Scientist: The target is a GNAT family acetyltransferase from Bacillota: MKLRSLQLQDAPLMLEWMHDDSVVHDLHRNFSKLTLEDCENFIRKSLESQNQNLHLAIADDDTDEYMGTISLKNINKENKSAEFGITIRKAAMGKDYSRAAMAAILDKATTELGITKVYWCVDPVNQRALRFYDKNAYKRIQLQNEQDLYTLVKESDDYSQSDMDRYVWFLYQKTGLNK

The starting minibinder is: MIVPKREIFRQVKENGYVRVPITPSGDGELLLDVEDADKYSDQDLRFIVDIFYVAYQDRLKRN

Predicted complex (target, then binder):
Amino acid sequence: MKLRSLQLQDAPLMLEWMHDDSVVHDLHRNFSKLTLEDCENFIRKSLESQNQNLHLAIADDDTDEYMGTISLKNINKENKSAEFGITIRKAAMGKDYSRAAMAAILDKATTELGITKVYWCVDPVNQRALRFYDKNAYKRIQLQNEQDLYTLVKESDDYSQSDMDRYVWFLYQKTGLNK
Amino acid sequence: MIVPKREIFRQVKENGYVRVPITPSGDGELLLDVEDADKYSDQDLRFIVDIFYVAYQDRLKRN
Repeated sequence: MKLRSLQLQDAPLMLEWMHDDSVVHDLHRNFSKLTLEDCENFIRKSLESQNQNLHLAIADDDTDEYMGTISLKNINKENKSAEFGITIRKAAMGKDYSRAAMAAILDKATTELGITKVYWCVDPVNQRALRFYDKNAYKRIQLQNEQDLYTLVKESDDYSQSDMDRYVWFLYQKTGLNK
Repeated sequence: MIVPKREIFRQVKENGYVRVPITPSGDGELLLDVEDADKYSDQDLRFIVDIFYVAYQDRLKRN
């Protein structure tokens, strides 16, 4: 497993899990479903600007095949924080890609990007994801007790207050001991 | 008026689709329709919405 920049050739595999038989409707003739072009434009945009969001391909070491996308979103330089996200192709599930990719991006965040706090959330109905994060010793938090993060998440455009209250939140912090 | 990303996510999760206006007159819309949206985790749906939101912002800039 390796992390690399997204490439336009990843777009068909990125679209694969979204189902191609969806119908796009527009009152005036536009397709509004996610298309191959929409995935390609997302990739182009991610390559043009990485100041606020970093999206990387999870890829096979030998074949370079796209296995999923792993991200640091809402990168905040003042708070040194970012939100973690990961999406794995069905064909890549159960092959340790998620654990390995997460370890790699957290190391990149802390050693290369100056990020000291990485957070994410899980809908509590997703018991498989909760077990994964707990099993890998990631720490649950009460978001309201992390005042700077709470304010950032509340000011973002990503979550309703209901979702913020209902989700299980995690925080990764790498503490340097240099005395 | 710009529809926020959290409202796009909410409608996709609840209804399986969302319609957003891309012109001030409202005579043009962009539709995201996710068949079987309840089969996706919130993480996957948010990534789908992230991709859609780039397309939405691009359409708004053209109009």

Every structure and outcome here is a computed prediction, and nothing comes from measurement.

The first mutant carries I22Q, F47A and D58E. What do the original residues touch, and how does it fare?

Colleague: Binder F47 rests against target M14, W17, F42, T69 and T87, D58 grazes target K45, and I22 has no lasting contact. The substitutions are predicted to be tolerated, with no clear gain, so the parent sequence stays. A47 reaches only W17, and E58 still grazes K45. The contacts don't explain why losing so much packing costs so little.

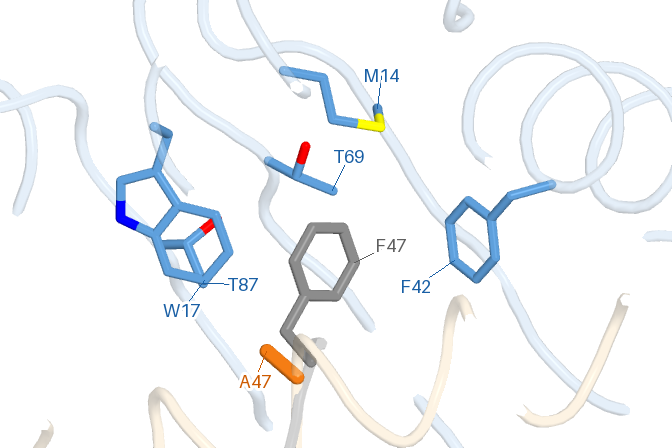
F47A, with the old side chain gray, the new one orange, and target M14, W17, F42, T69 and T87 blue. These views use one predicted model apiece and draw its polar contacts as dashes; the description keeps to bonds found in a majority of the models.

Scientist: What about P4Y and G28K? These loop residues lightly touch target D157 and H28, respectively.

Colleague: Predicted affinity falls, and the mutant has no reliable placement. Proline restricts a backbone while glycine frees it, so either replacement might disturb a loop's shape.

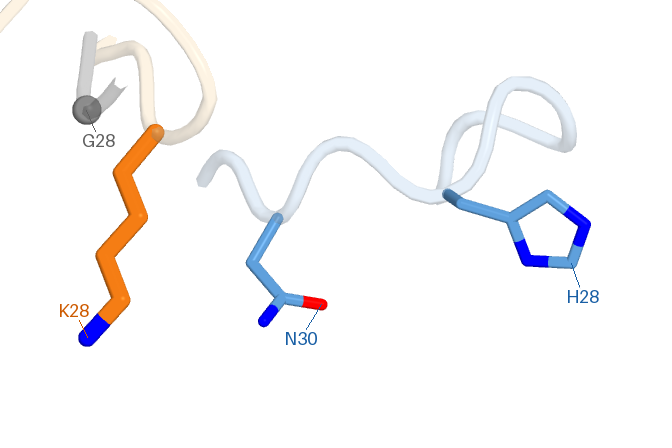
G28K near target H28 and N30.

Scientist: And G28P with D33E? G28 brushes target H28, while D33, on the binder's second strand, brushes target K33.

Colleague: That brings a large predicted gain and becomes the parent sequence. E33 lies against target K33, and their backbones hydrogen-bond, while P28 has no persistent contact. A stiffer loop or better strand pairing could be responsible, but neither substitution is tested alone.

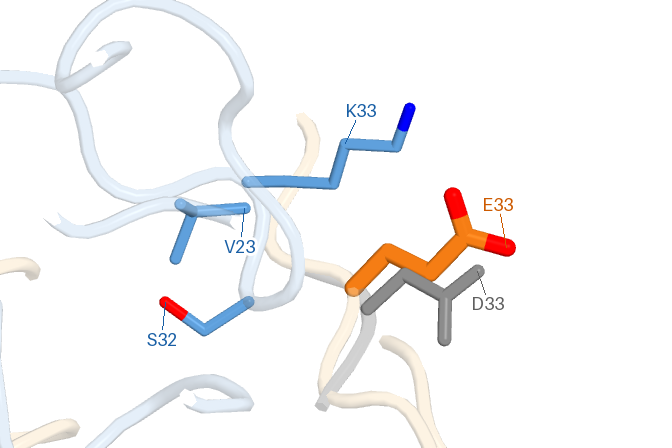
D33E beside target V23, S32 and K33.

Scientist: Next come K13H, E33Y, Y40L and F47E.

Colleague: Binder K13 sits near target R166, E33 pairs with target K33, Y40 touches target W17 and M18, and F47 occupies the patch around target M14 and F42. The set is predicted to be very damaging, leaving no dependable pose. Burying glutamate's charge in a largely nonpolar patch may cost much more than alanine did, though the other changes could contribute.

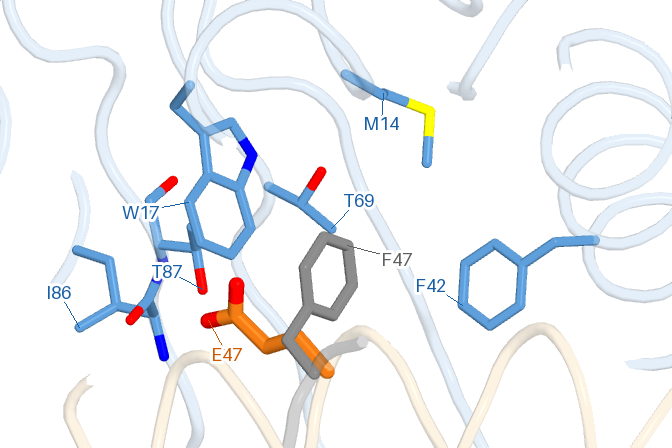
F47E overlaid on the earlier pose, among target M14, W17, F42, T69 and T87.

Scientist: How do F9K, Y40I and A55S do? F9 skims target D163 and Y167, Y40 contacts W17 and bonds to M18's backbone, and A55 skims target D38 and N41.

Colleague: They are predicted to destabilize the complex. S55 hydrogen-bonds to D38 and N41, but I40 keeps only W17 and K9 has no steady partner. The binder shifts, and its R6 loses target D157 and D158, which may outweigh the new bonds.

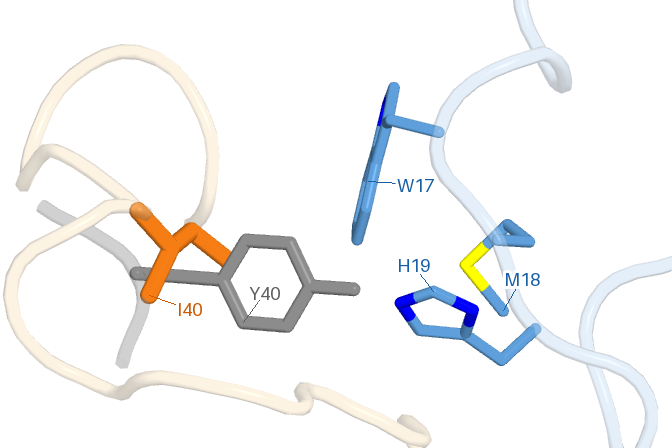
Y40I beside target W17, M18 and H19.

Scientist: Take K13M, Y40F and I48A. K13 is near target R166, Y40 and I48 both touch target W17 and M18, and I48 also reaches target L34.

Colleague: These are predicted to be harmless but no improvement, so they aren't kept. F40 and A48 touch only W17, and M13 makes no lasting contact. Relief of the repulsion with R166 might offset the lost packing.

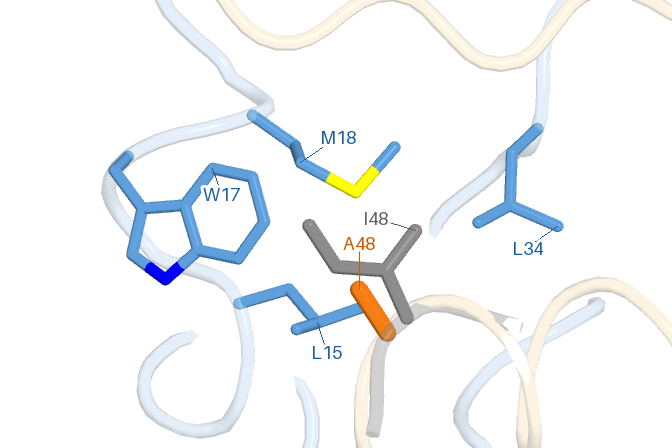
I48A with target L15, W17, M18 and L34.

Scientist: What of I2E, P4Q, Y40L and S41P, all in loops? I2 has no regular partner, P4 grazes target D157, Y40 sits on target W17 and M18, and S41 grazes target N126.

Colleague: Predicted affinity rises, making this the parent sequence. None of the new residues gains a contact, but the binder repositions. Its R6 adds a hydrogen bond to target D157's backbone and contact with S160, and its Y17 meets target V24. The benefit seems indirect.

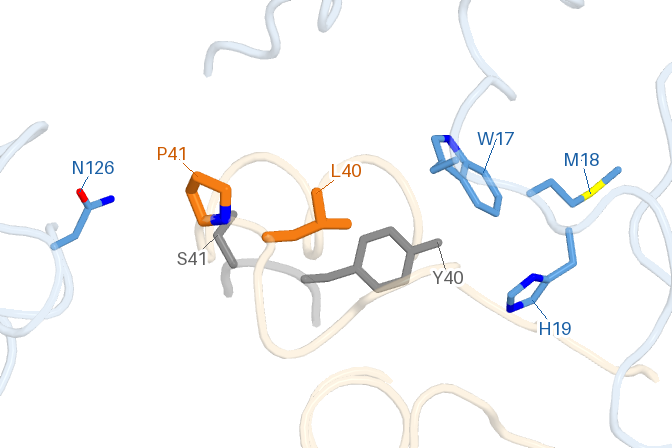
Y40L and S41P with target W17, M18, H19 and N126.

Scientist: Now consider R6V, F9W, L30K and E33Y.

Colleague: R6, in the first helix, lies along target D157 to S160 and forms a salt bridge with D157. E33 now hydrogen-bonds to target S22 and the backbone of V23 and V24. F9 brushes target Y167, and L30 brushes target S32 to L34. The predicted loss is large, with no trustworthy pose. Valine cannot replace the salt bridge, and tyrosine may fit poorly in glutamate's site.

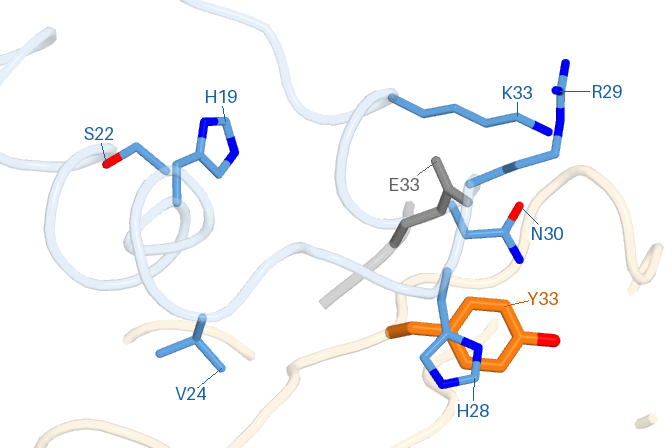
E33Y near target H19, S22, V24 and K33.

Scientist: And K13Q, L30A, E35A and D50G?

Colleague: K13 forms a salt bridge with target D123, and E35 touches target H19 and pairs with W17's backbone. L30 lightly meets target S32 to L34, as D50 does target F42 and K73. Predicted affinity falls sharply, and the placement becomes uncertain. Lost charge pairing and a helix loosened by glycine are both plausible causes.

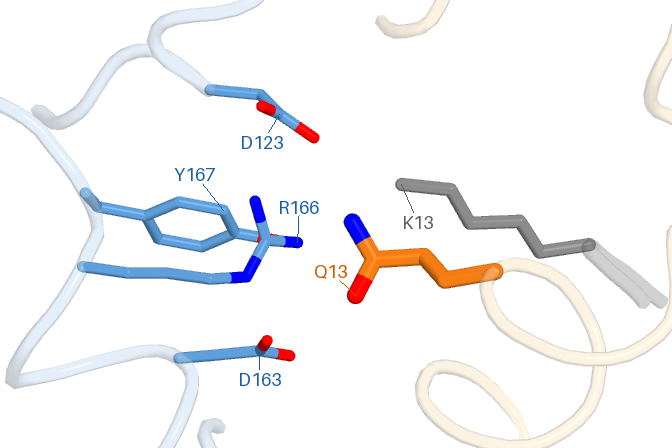
K13Q overlaid on the earlier pose, near target D123, D163, R166 and Y167.

Scientist: What happens with D27Q, L30V, Q43F and I51F? D27 hydrogen-bonds to target N30 and Q43 to target I86's backbone. L30 skims target S32 to L34, and I51 rests on target C39 and F42.

Colleague: They are predicted to be very harmful, and no convincing pose emerges. Phenylalanine cannot supply glutamine's side-chain hydrogen bond, and the added rings may crowd the second helix's binding face.

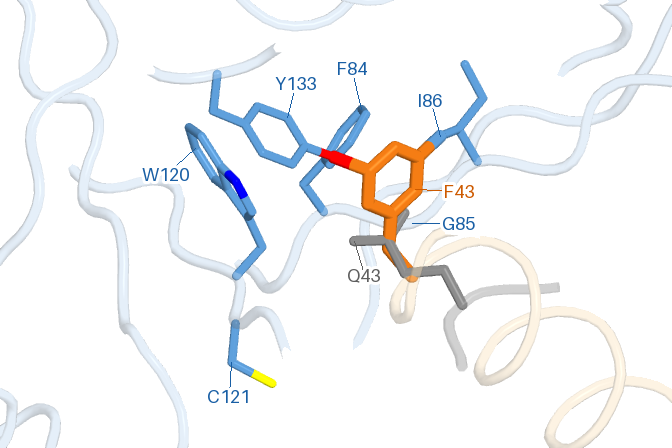
Q43F among target F84, G85, I86, W120 and Y133.

Scientist: Then R6D, L31M and R46Y? R6 pairs with target D157. L31 touches target V24 and F31 and bonds to S32 through the backbone. R46 lies on target Y159 and hydrogen-bonds to Y167 and D158's backbone.

Colleague: This mutant is predicted to destabilize the complex greatly. In a shifted pose, D6 retains only D158, Y46 only Y159, and M31 just grazes target K33. The acidic target loop probably repels aspartate and suits arginine at both positions.

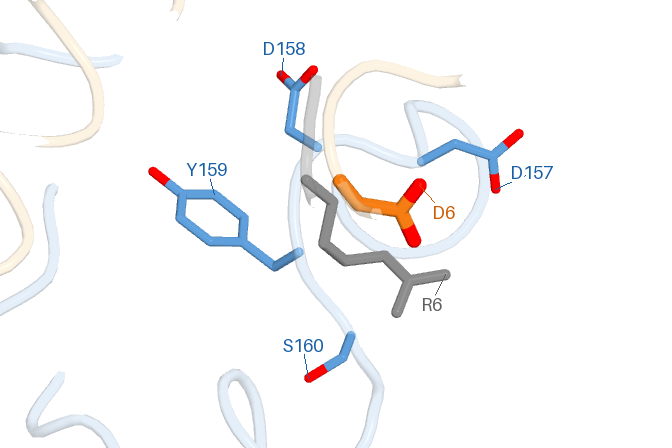
R6D beside target D157, D158, Y159 and S160.

Scientist: How about Y17L, E33T, I51L and R59L? Y17 touches target V24, E33 bonds along target S22 to V24, I51 meets target C39 and F42, and R59 forms a salt bridge with target D38.

Colleague: A large predicted loss follows. L17 and L59 disengage, T33 only brushes target V23, and L51 trades C39 for target M18. The shorter or uncharged replacements likely cannot sustain the polar contacts.

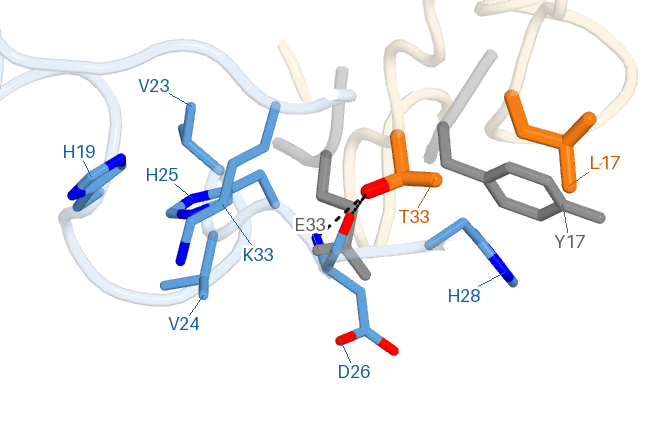
E33T and Y17L near target H19, V23, V24 and H25.

Scientist: Suppose the substitutions are E29M, L31I, E33S and P41E.

Colleague: Binder E29 forms a salt bridge with target R29 and backbone bonds with N30 and S32. L31 also pairs with S32, E33 bonds along target S22 to V24, and P41 grazes target N126. Predicted affinity drops steeply, with no reliable pose. Changing so much of the second strand may undo its pairing with the target.

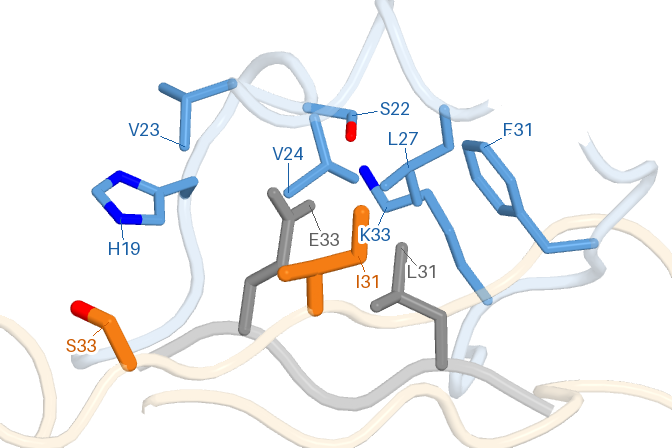
E33S and L31I overlaid on the earlier pose, with target S22, V23, V24 and F31.

Scientist: And D38S, L40Y and P41S? Binder D38 and L40 have no stable contacts, and P41 brushes target N126.

Colleague: They are predicted to be advantageous and give the new parent sequence. Y40 regains target W17, S41 still brushes N126, and S38 stays unengaged. Elsewhere, binder K13 hydrogen-bonds to target Y167, and binder R19 pairs with target D26, which may help. Positions 40 and 41 have reverted, so the earlier gain need not have come from leucine or proline.

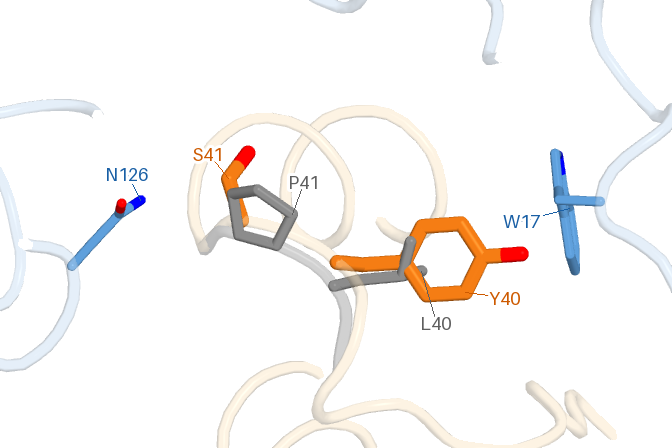
L40Y and P41S with target W17 and N126.

Scientist: What do E29D and L30Q do? E29 holds target R29, N30 and S32, while L30 lies against target S32 and K33.

Colleague: They are predicted to be severely damaging. The binder moves, and neither new residue keeps a steady contact. Aspartate preserves the charge but is shorter and less suited to strands, which may weaken the pairing, as may losing leucine's packing.

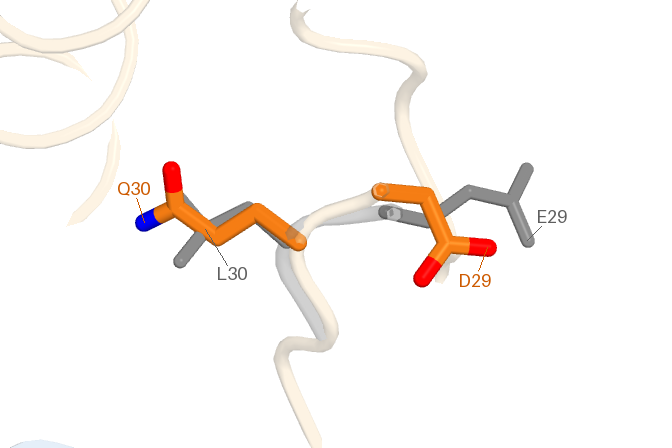
E29D and L30Q, with the old binder overlaid on the new pose and no target residue near enough to draw.

Scientist: Next are R19L, L30V and R46V. R19 pairs with target D26, L30 touches target S32 and K33, and R46 engages target D158 and Y159.

Colleague: Predicted affinity falls a long way. L19 finds target R29 and F31, but V30 only skims S32, and V46 only skims target K73. The new packing apparently cannot repay the loss of the arginines' polar contacts.

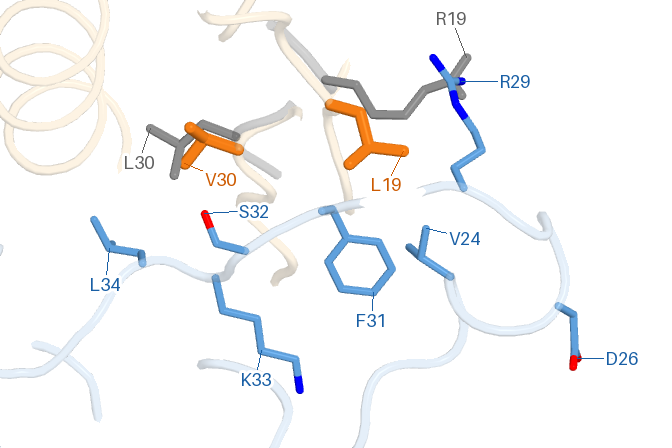
R19L and L30V near target D26, R29, F31, S32 and K33.

Scientist: What about P28S and Y40F? P28 now rests on target N30, and Y40 on target W17.

Colleague: The pair is predicted to be strongly harmful. S28 scarcely reaches N30, while F40 keeps W17. Since Y40F appeared in a tolerated mutant, I suspect lost loop rigidity, though that earlier background differs.

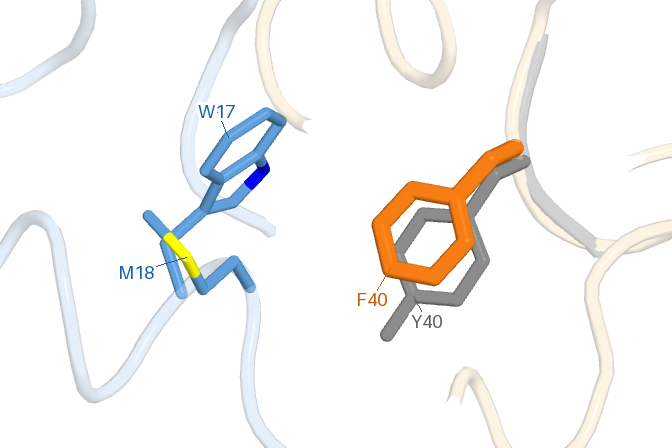
Y40F beside target W17 and M18.

Scientist: And R19K, E29Q, L30A and L31S? R19 pairs with target D26, while binder residues 29 to 31 run along target R29 to K33.

Colleague: The predicted loss is large. The pose changes, K19 touches target F31 without the salt bridge, and Q29 and A30 disengage. S31 still touches F31 and bonds to target S32's backbone. Weaker strand pairing is again a likely cause.

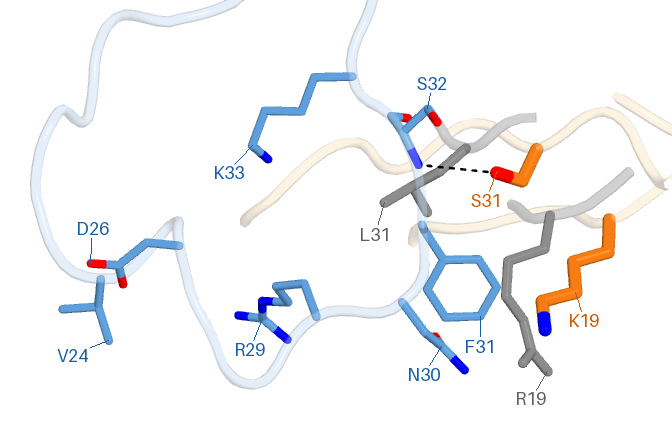
L31S and R19K with target D26, R29, F31 and S32.

Scientist: Which design comes out best overall?

Colleague: The one carrying I2E, P4Q, G28P, D33E and D38S, a large predicted gain over the start, with a confidently modelled interface: MEVQKREIFRQVKENGYVRVPITPSGDPELLLEVEDASKYSDQDLRFIVDIFYVAYQDRLKRN

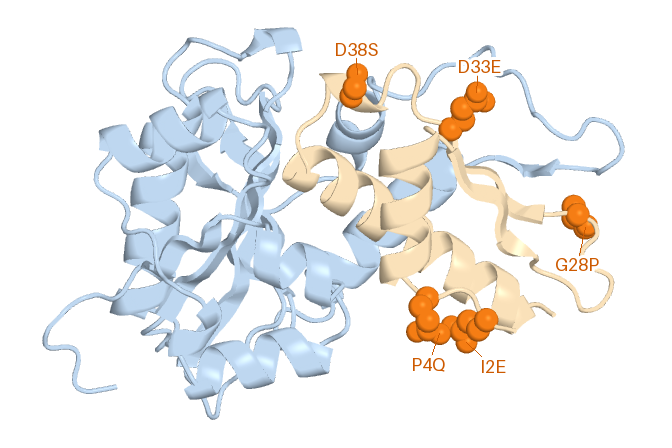
The final complex, with the target pale blue, the binder pale orange and side chains differing from the start as orange spheres.

Scientist: So what does this target want from a binder?

Colleague: The predictions favor a binder strand paired with target N30 and S32, with proline at 28, glutamate at 29 and 33, and leucine at 30 and 31. They also favor long, positive side chains facing the target's acidic sites: R6 and R46 at the D157 to Y159 loop, R19 at D26, K13 at D123 and R59 at D38.

On the binder's second helix, polar Q43 hydrogen-bonds to target F84's backbone and Y133, while nonpolar F47, I48, I51 and V54 cover the surface around target W17 and F42. Mutants with alanine at 47 or 48 are tolerated, so bulk there seems optional.

The predictions discourage acidic residues at 6 or 47, removing the arginines, adding rings at 43 and 51 together, and shortening the strand's side chains. Because substitutions always come in groups, each single-position preference remains an inference.